Side-chain substitutions in a nanobody against a bacterial DUF5619 domain-containing protein

Target sequence: MTTCPVLTREMLPEPVDLLLADEALDFSRAKKAAEQRARELCTEPMLLAWHDRAAGRSSPDIVCCREDLPSWLAYGLSRGGDLIIDINDEAFVFVYRRV

Starting nanobody: QVQLVESGGGLVQPGGSLRLSCVASGFSITSDPGASIGWFRQAPGKEREGLSRISGGSSGSTSYSDSVKGRFTISRDNAKNTVYLQMNSLKPEDTAVYYCARFYPDPSSGRLNFYWGQGTQVTVSS

Computed backbone of the complex, before any changes:
Amino acid sequence: MTTCPVLTREMLPEPVDLLLADEALDFSRAKKAAEQRARELCTEPMLLAWHDRAAGRSSPDIVCCREDLPSWLAYGLSRGGDLIIDINDEAFVFVYRRV
Amino acid sequence: QVQLVESGGGLVQPGGSLRLSCVASGFSITSDPGASIGWFRQAPGKEREGLSRISGGSSGSTSYSDSVKGRFTISRDNAKNTVYLQMNSLKPEDTAVYYCARFYPDPSSGRLNFYWGQGTQVTVSS
């Protein structure tokens, strides 16, 4: 049984930190905040991957095949992801490509 | 009981500097690497905005929002159990009530739990 690596901050290249004072933060609100922040930093951010730590859910939801990175993160980076929005210390992570 | 008390706010001219202090009691600011102390601010009619944080444990890793990066510096004095925010090059848009908070993930839900201080007013005006 292969265990997927657990996300750590050190795995994220140059993350943009977003610290939200919202104790009821859910995925929908986090995604909206991440997109708003991404549009402040580039014209047309393209969402490639995301992670919701509390829900244990990610997109893409693919079988982990790397020992050093979670599969969703490896996918996002390999597709040119260069804008990482890190919300509330990895509670939610969104990987965008700048256009 | 966990308490955080901010001080150091006041009236300052644009381009000026202030140093805020957050004195913690009821816990050690370095004892839990999974908990952080952060600075937040809230301007009238706006949502509370996170500015900077410093993690617990010996490393004390820091991060900053883009709005304050390069102008604000978070630091701590472990012997005084105190976290600071040095604010330089202040602008009128930095006017707000500034709060420090201790936060950490809830083990059952993974959402952050917050313990807030009372806030200190910073006003940047000529």

The target site is largely acidic loops: one runs from Leu19 to Asp26, mixing hydrophobic residues with carboxylates, and another carries Asn88 and Asp89. All structures and binding effects here are computed, not measured. Numbering is sequential along each chain, not by an antibody scheme. Each round modifies the parent, the best design so far.

Round 1. If glycine 34 in CDR1 were changed to tyrosine, would binding suffer? Prediction: Yes, it would suffer, so the parent stays. Gly34 makes no lasting target contact, yet the variant cannot be placed reliably on the target. The contacts do not explain this; the loop may need glycine's flexibility.

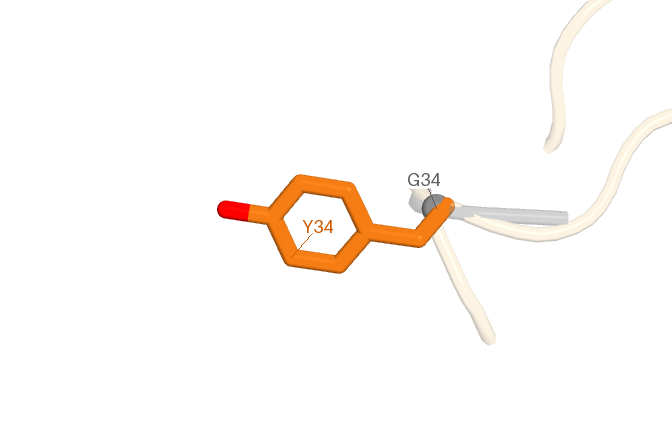
Glycine 34 to tyrosine on the parent's pose, old side chain gray and new orange, with target residues (blue elsewhere) too distant to draw. Each close-up shows one of several predicted models, with close polar atoms joined by dashes; only those that persist from model to model count as bonds in the text.

Round 2. Would ordering phenylalanine 103 to serine, in CDR3, give a better binder? Prediction: No, a worse one. Phe103 rests against target Leu19, whereas the serine variant has no convincing binding mode. A small hydroxyl side chain probably cannot replace the ring's hydrophobic surface.

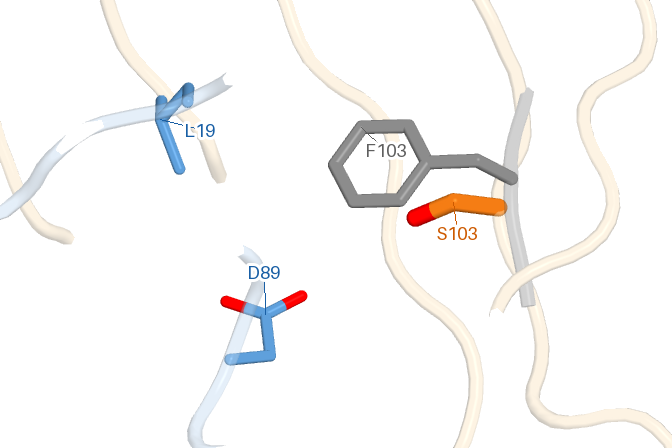
Phenylalanine 103 to serine, with target Leu19 and Asp89.

Round 3. Do arginine 111 to asparagine and phenylalanine 114 to arginine, both in CDR3, weaken binding? Prediction: Yes, they do. Arg111 hydrogen-bonds to the backbone of target Leu25, and Phe114 lies against target Ala21 and Glu23. With both replaced, the complex becomes uncertain, and neither substitution can be blamed separately.

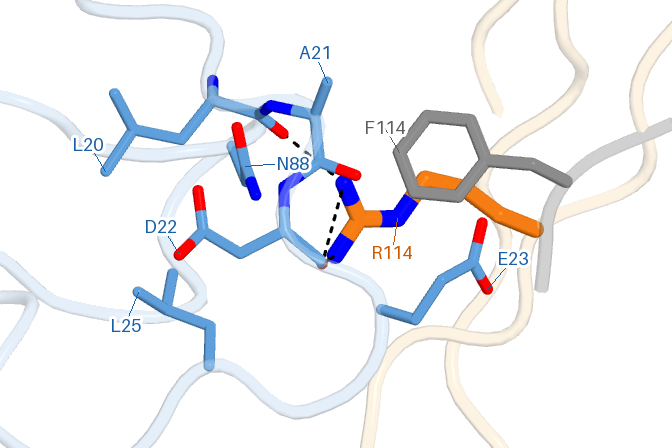
Phenylalanine 114 to arginine, with target Ala21, Glu23 and neighbors.

Round 4. Is serine 109 to methionine, in CDR3, beneficial, detrimental or neutral? Prediction: Neutral, and the parent stays. Ser109 only grazes target Ala54, and methionine finds no steady partner. Elsewhere, binder Ser36 and Phe103 gain contacts with target Asp89, perhaps offset by binder Arg53 approaching the like-charged target Arg9.

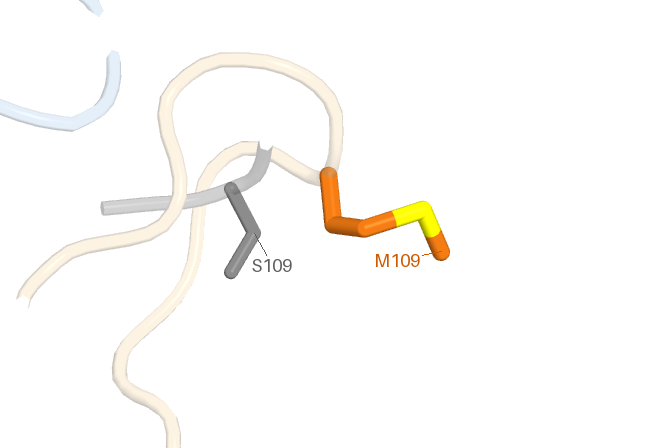
Serine 109 to methionine, with no target residue near enough to draw.

Round 5. Would binding suffer with glycine 34 to tyrosine plus arginine 111 to threonine? Prediction: Yes, it would. No dependable complex emerges, so the fate of the bond to target Leu25 is unclear. Tyrosine 34 is already unfavorable alone, so this says little about threonine.

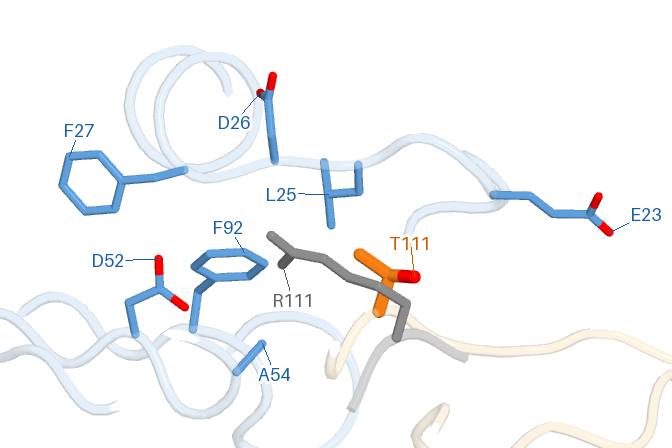
Arginine 111 to threonine, with target Glu23, Leu25, Asp26 and neighbors.

Round 6. Would leucine 112 to aspartate, in CDR3, give a better binder than the parent? Prediction: No, a worse binder. Leu112 sits against target Asn88, while the variant finds no clear seat. Burying a carboxylate against this acidic surface is probably costly.

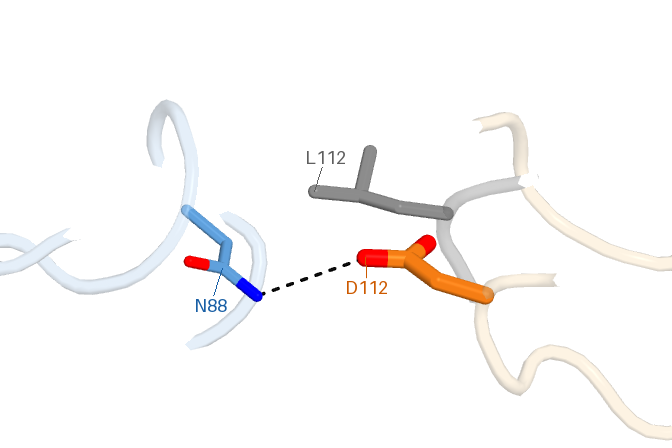
Leucine 112 to aspartate, with target Asn88.

Round 7. Does arginine 53 to aspartate, in CDR2, weaken binding? Prediction: Yes, it does. Binder Arg53 touches target Asp89 and forms a salt bridge with it. The variant's placement is unreliable, plausibly because reversing the charge turns attraction into repulsion.

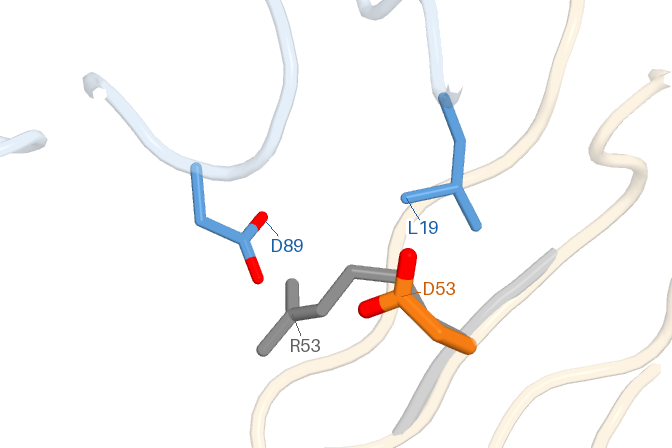
Arginine 53 to aspartate on the parent's pose, with target Leu19 and Asp89.

Round 8. Which label fits arginine 111 to glutamate: beneficial, detrimental or neutral? Prediction: Detrimental. The parent's hydrogen bond to target Leu25 gives way to a poorly defined complex. Nearby target Glu23 and Asp26 may repel the new negative charge.

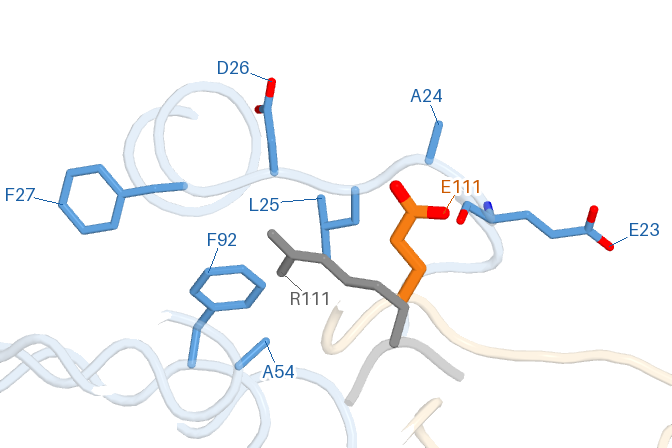
Arginine 111 to glutamate, with target Glu23, Leu25, Asp26 and neighbors.

Round 9. If arginine 111 were changed to phenylalanine, would binding suffer? Prediction: Yes, it would, leaving the starting design as parent. Again no trustworthy complex appears. A rigid, bulky ring may fit poorly where flexible arginine reaches the backbone of target Leu25.

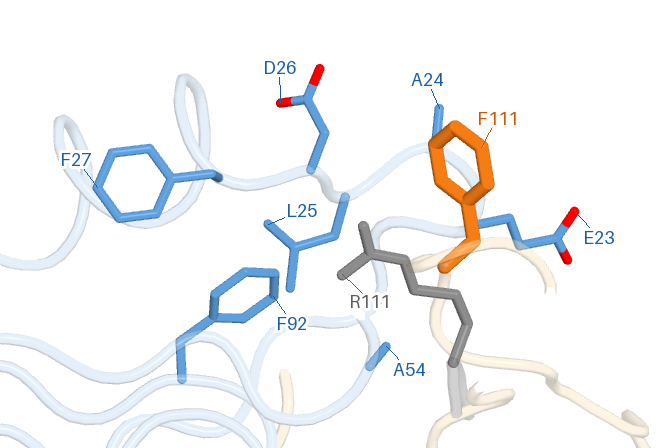
Arginine 111 to phenylalanine, with target Leu25, Ala54, Phe92 and neighbors.

Round 10. Would ordering serine 36 to lysine, in CDR1, give a better binder? Prediction: Yes, a better binder, which becomes the parent. Ser36 only brushes target Asp89, whereas lysine lies against it and forms a salt bridge. Binder Phe114 also gains a backbone hydrogen bond to target Glu23. Either the closer fit or the charge pairing could contribute.

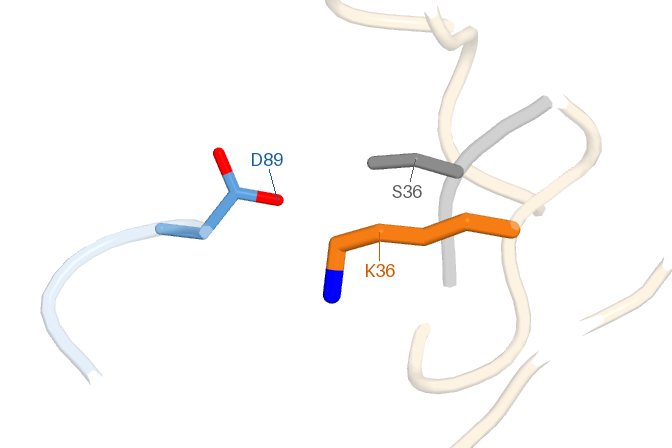
Serine 36 to lysine, with target Asp89.

Round 11. Do lysine 36 to alanine and arginine 111 to threonine together weaken binding? Prediction: No, they strengthen it greatly, and both carry forward. Ala36 loses the salt bridge but still touches target Asp89, suggesting that charge is dispensable here. Arg111 by now only skims target Glu23 and Leu25, and Thr111 just grazes target Ala54. Binder Arg53 trades contact with target Leu19 for a salt bridge to Asp17, though it nears target Arg9, and Phe114 loses its backbone bond. The new bridge may help, but neither substitution can take sole credit.

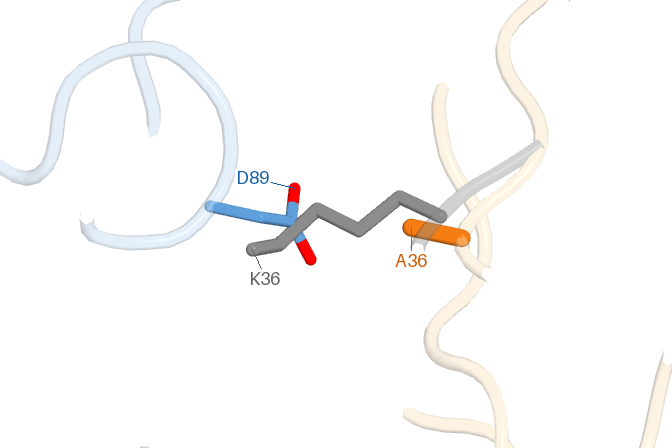
Lysine 36 to alanine, the old binder laid onto the new pose, with target Asp89.

Round 12. Is serine 59 to phenylalanine, in CDR2, beneficial, detrimental or neutral? Prediction: Strongly detrimental, so the parent stays. Ser59 lightly touches target Glu10, while the ring finds no lasting partner, and binder Ala36 loses contact with target Asp89. These small changes do not readily explain so large a loss.

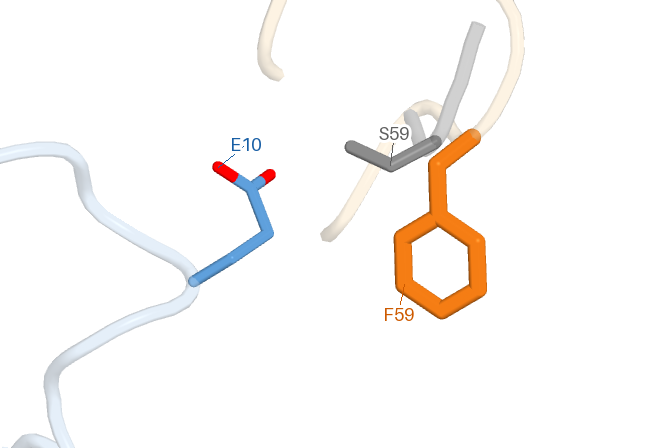
Serine 59 to phenylalanine, with target Glu10.

Round 13. If phenylalanine 114 were changed to histidine, would binding suffer? Prediction: No, it would improve, and this becomes the parent. Phe114 simply leans on target Glu23. His114 touches target Ala21 and Glu23, hydrogen-bonds to Glu23, Asn88 and the Leu20 backbone, and also bonds to Glu23 through its own backbone. A ring with polar nitrogens seems to suit these partners. Binder Phe40, Arg53 and Pro105 gain contacts with target Leu20, Leu19 and Ala54, respectively.

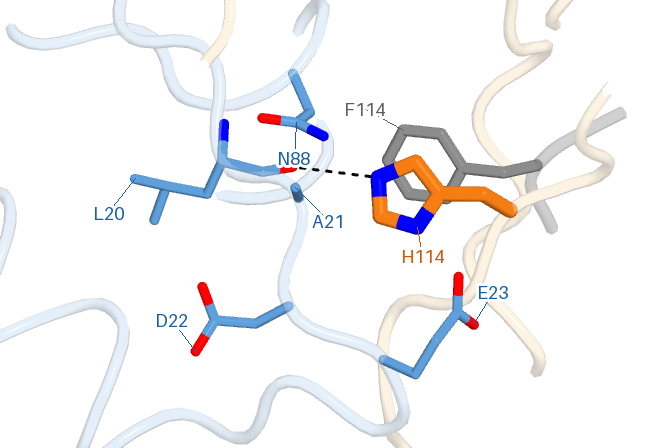
Phenylalanine 114 to histidine, with target Leu20 through Glu23 and Asn88.

Round 14. Would asparagine 113 to lysine with histidine 114 to phenylalanine, in CDR3, give a better binder? Prediction: No, a far worse one, and neither is kept. Asn113 hydrogen-bonds to the backbone of target Ala24, whereas lysine holds nothing steadily. Phe114 touches target Asp22 and Glu23 without histidine's hydrogen bonds. Binder Arg53 swaps its bridge with target Asp17 for one with Glu90, and binder Gly34 and Gly50 gain backbone bonds. The lost CDR3 bonds probably outweigh these gains, though lysine's share is unknown.

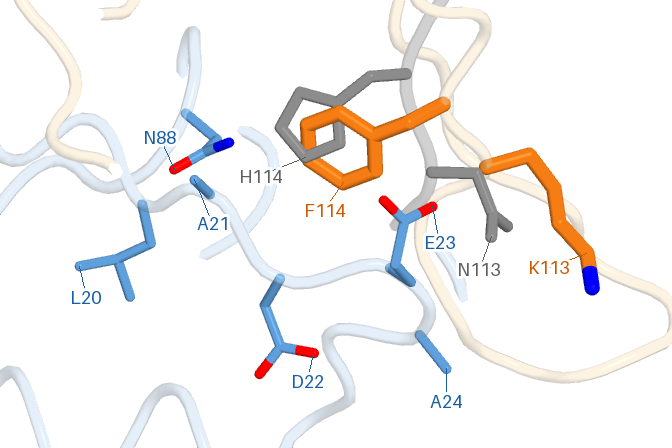
Histidine 114 to phenylalanine and asparagine 113 to lysine, with target Leu20 through Ala24 and Asn88.

Round 15. Does threonine 111 to serine weaken binding? Prediction: No, binding looks unaffected, and the parent stays. In this parent Thr111 rests against target Ala24, Leu25 and Asp26. Serine keeps only Ala24, and binder Arg53 loses its bridge to target Asp17. Neither that bridge nor threonine's methyl group therefore seems essential.

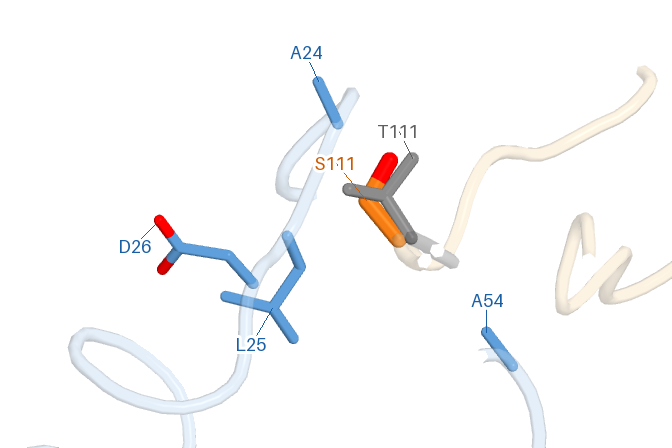
Threonine 111 to serine, with target Ala24, Leu25, Asp26 and Ala54.

Round 16. Which label fits proline 105 to leucine, in CDR3: beneficial, detrimental or neutral? Prediction: Strongly detrimental. Pro105 nestles against target Arg53, Ala54 and Ala91, and leucine loses Ala91. Binder Thr111 also leaves target Ala24 and Leu25, and binder Leu112 loses its backbone pairing with Ala24. Proline's rigidity may hold the whole loop in shape.

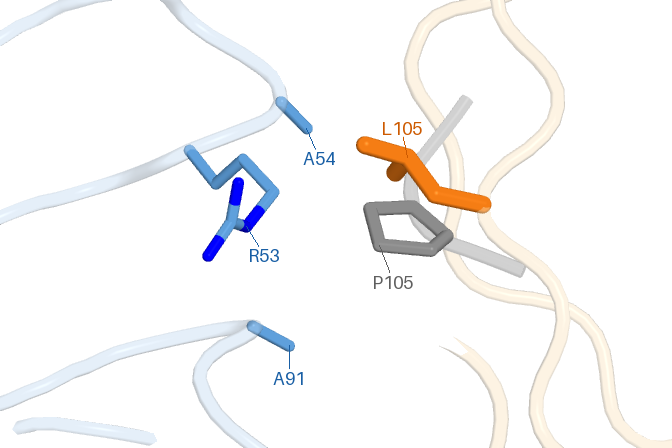
Proline 105 to leucine, with target Arg53, Ala54 and Ala91.

The best design comes from round 13 and is predicted to bind far better than the start. Its net substitutions are serine 36 to alanine, arginine 111 to threonine and phenylalanine 114 to histidine.

Final nanobody: QVQLVESGGGLVQPGGSLRLSCVASGFSITSDPGAAIGWFRQAPGKEREGLSRISGGSSGSTSYSDSVKGRFTISRDNAKNTVYLQMNSLKPEDTAVYYCARFYPDPSSGTLNHYWGQGTQVTVSS

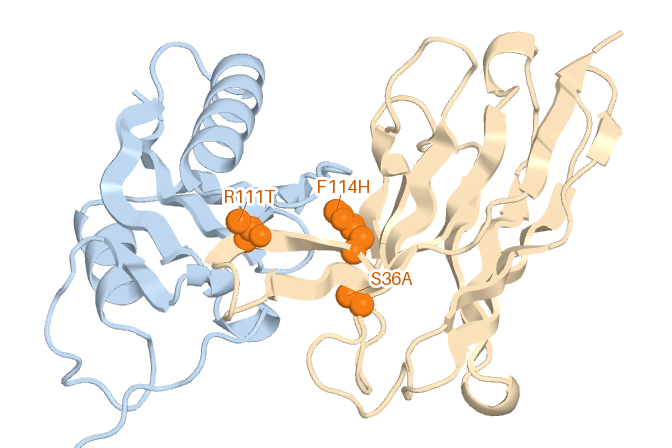
The final complex, target pale blue and binder pale orange, with side chains that differ from the start as orange spheres.

The predictions favor a CDR3 that follows the target's Leu19 to Asp26 loop. It has a small hydroxyl side chain at 111, Leu112 pairing backbones with target Ala24 and Leu25, Asn113 bonding to Ala24, and a hydrogen-bonding ring at 114. Aromatic Phe103 covers target Leu19, and Pro105 appears to brace CDR3. Outside CDR3, they favor a positive charge at binder position 53, near target Asp17 and Asp89, while alanine suffices at 36. Framework Phe40, Arg48, Ser63 and Trp116 also contact the target but are untested.

The predictions disfavor acidic side chains at binder positions 53, 111 and 112, bulky aromatics at 34, 59 and 111, serine at 103 and leucine at 105.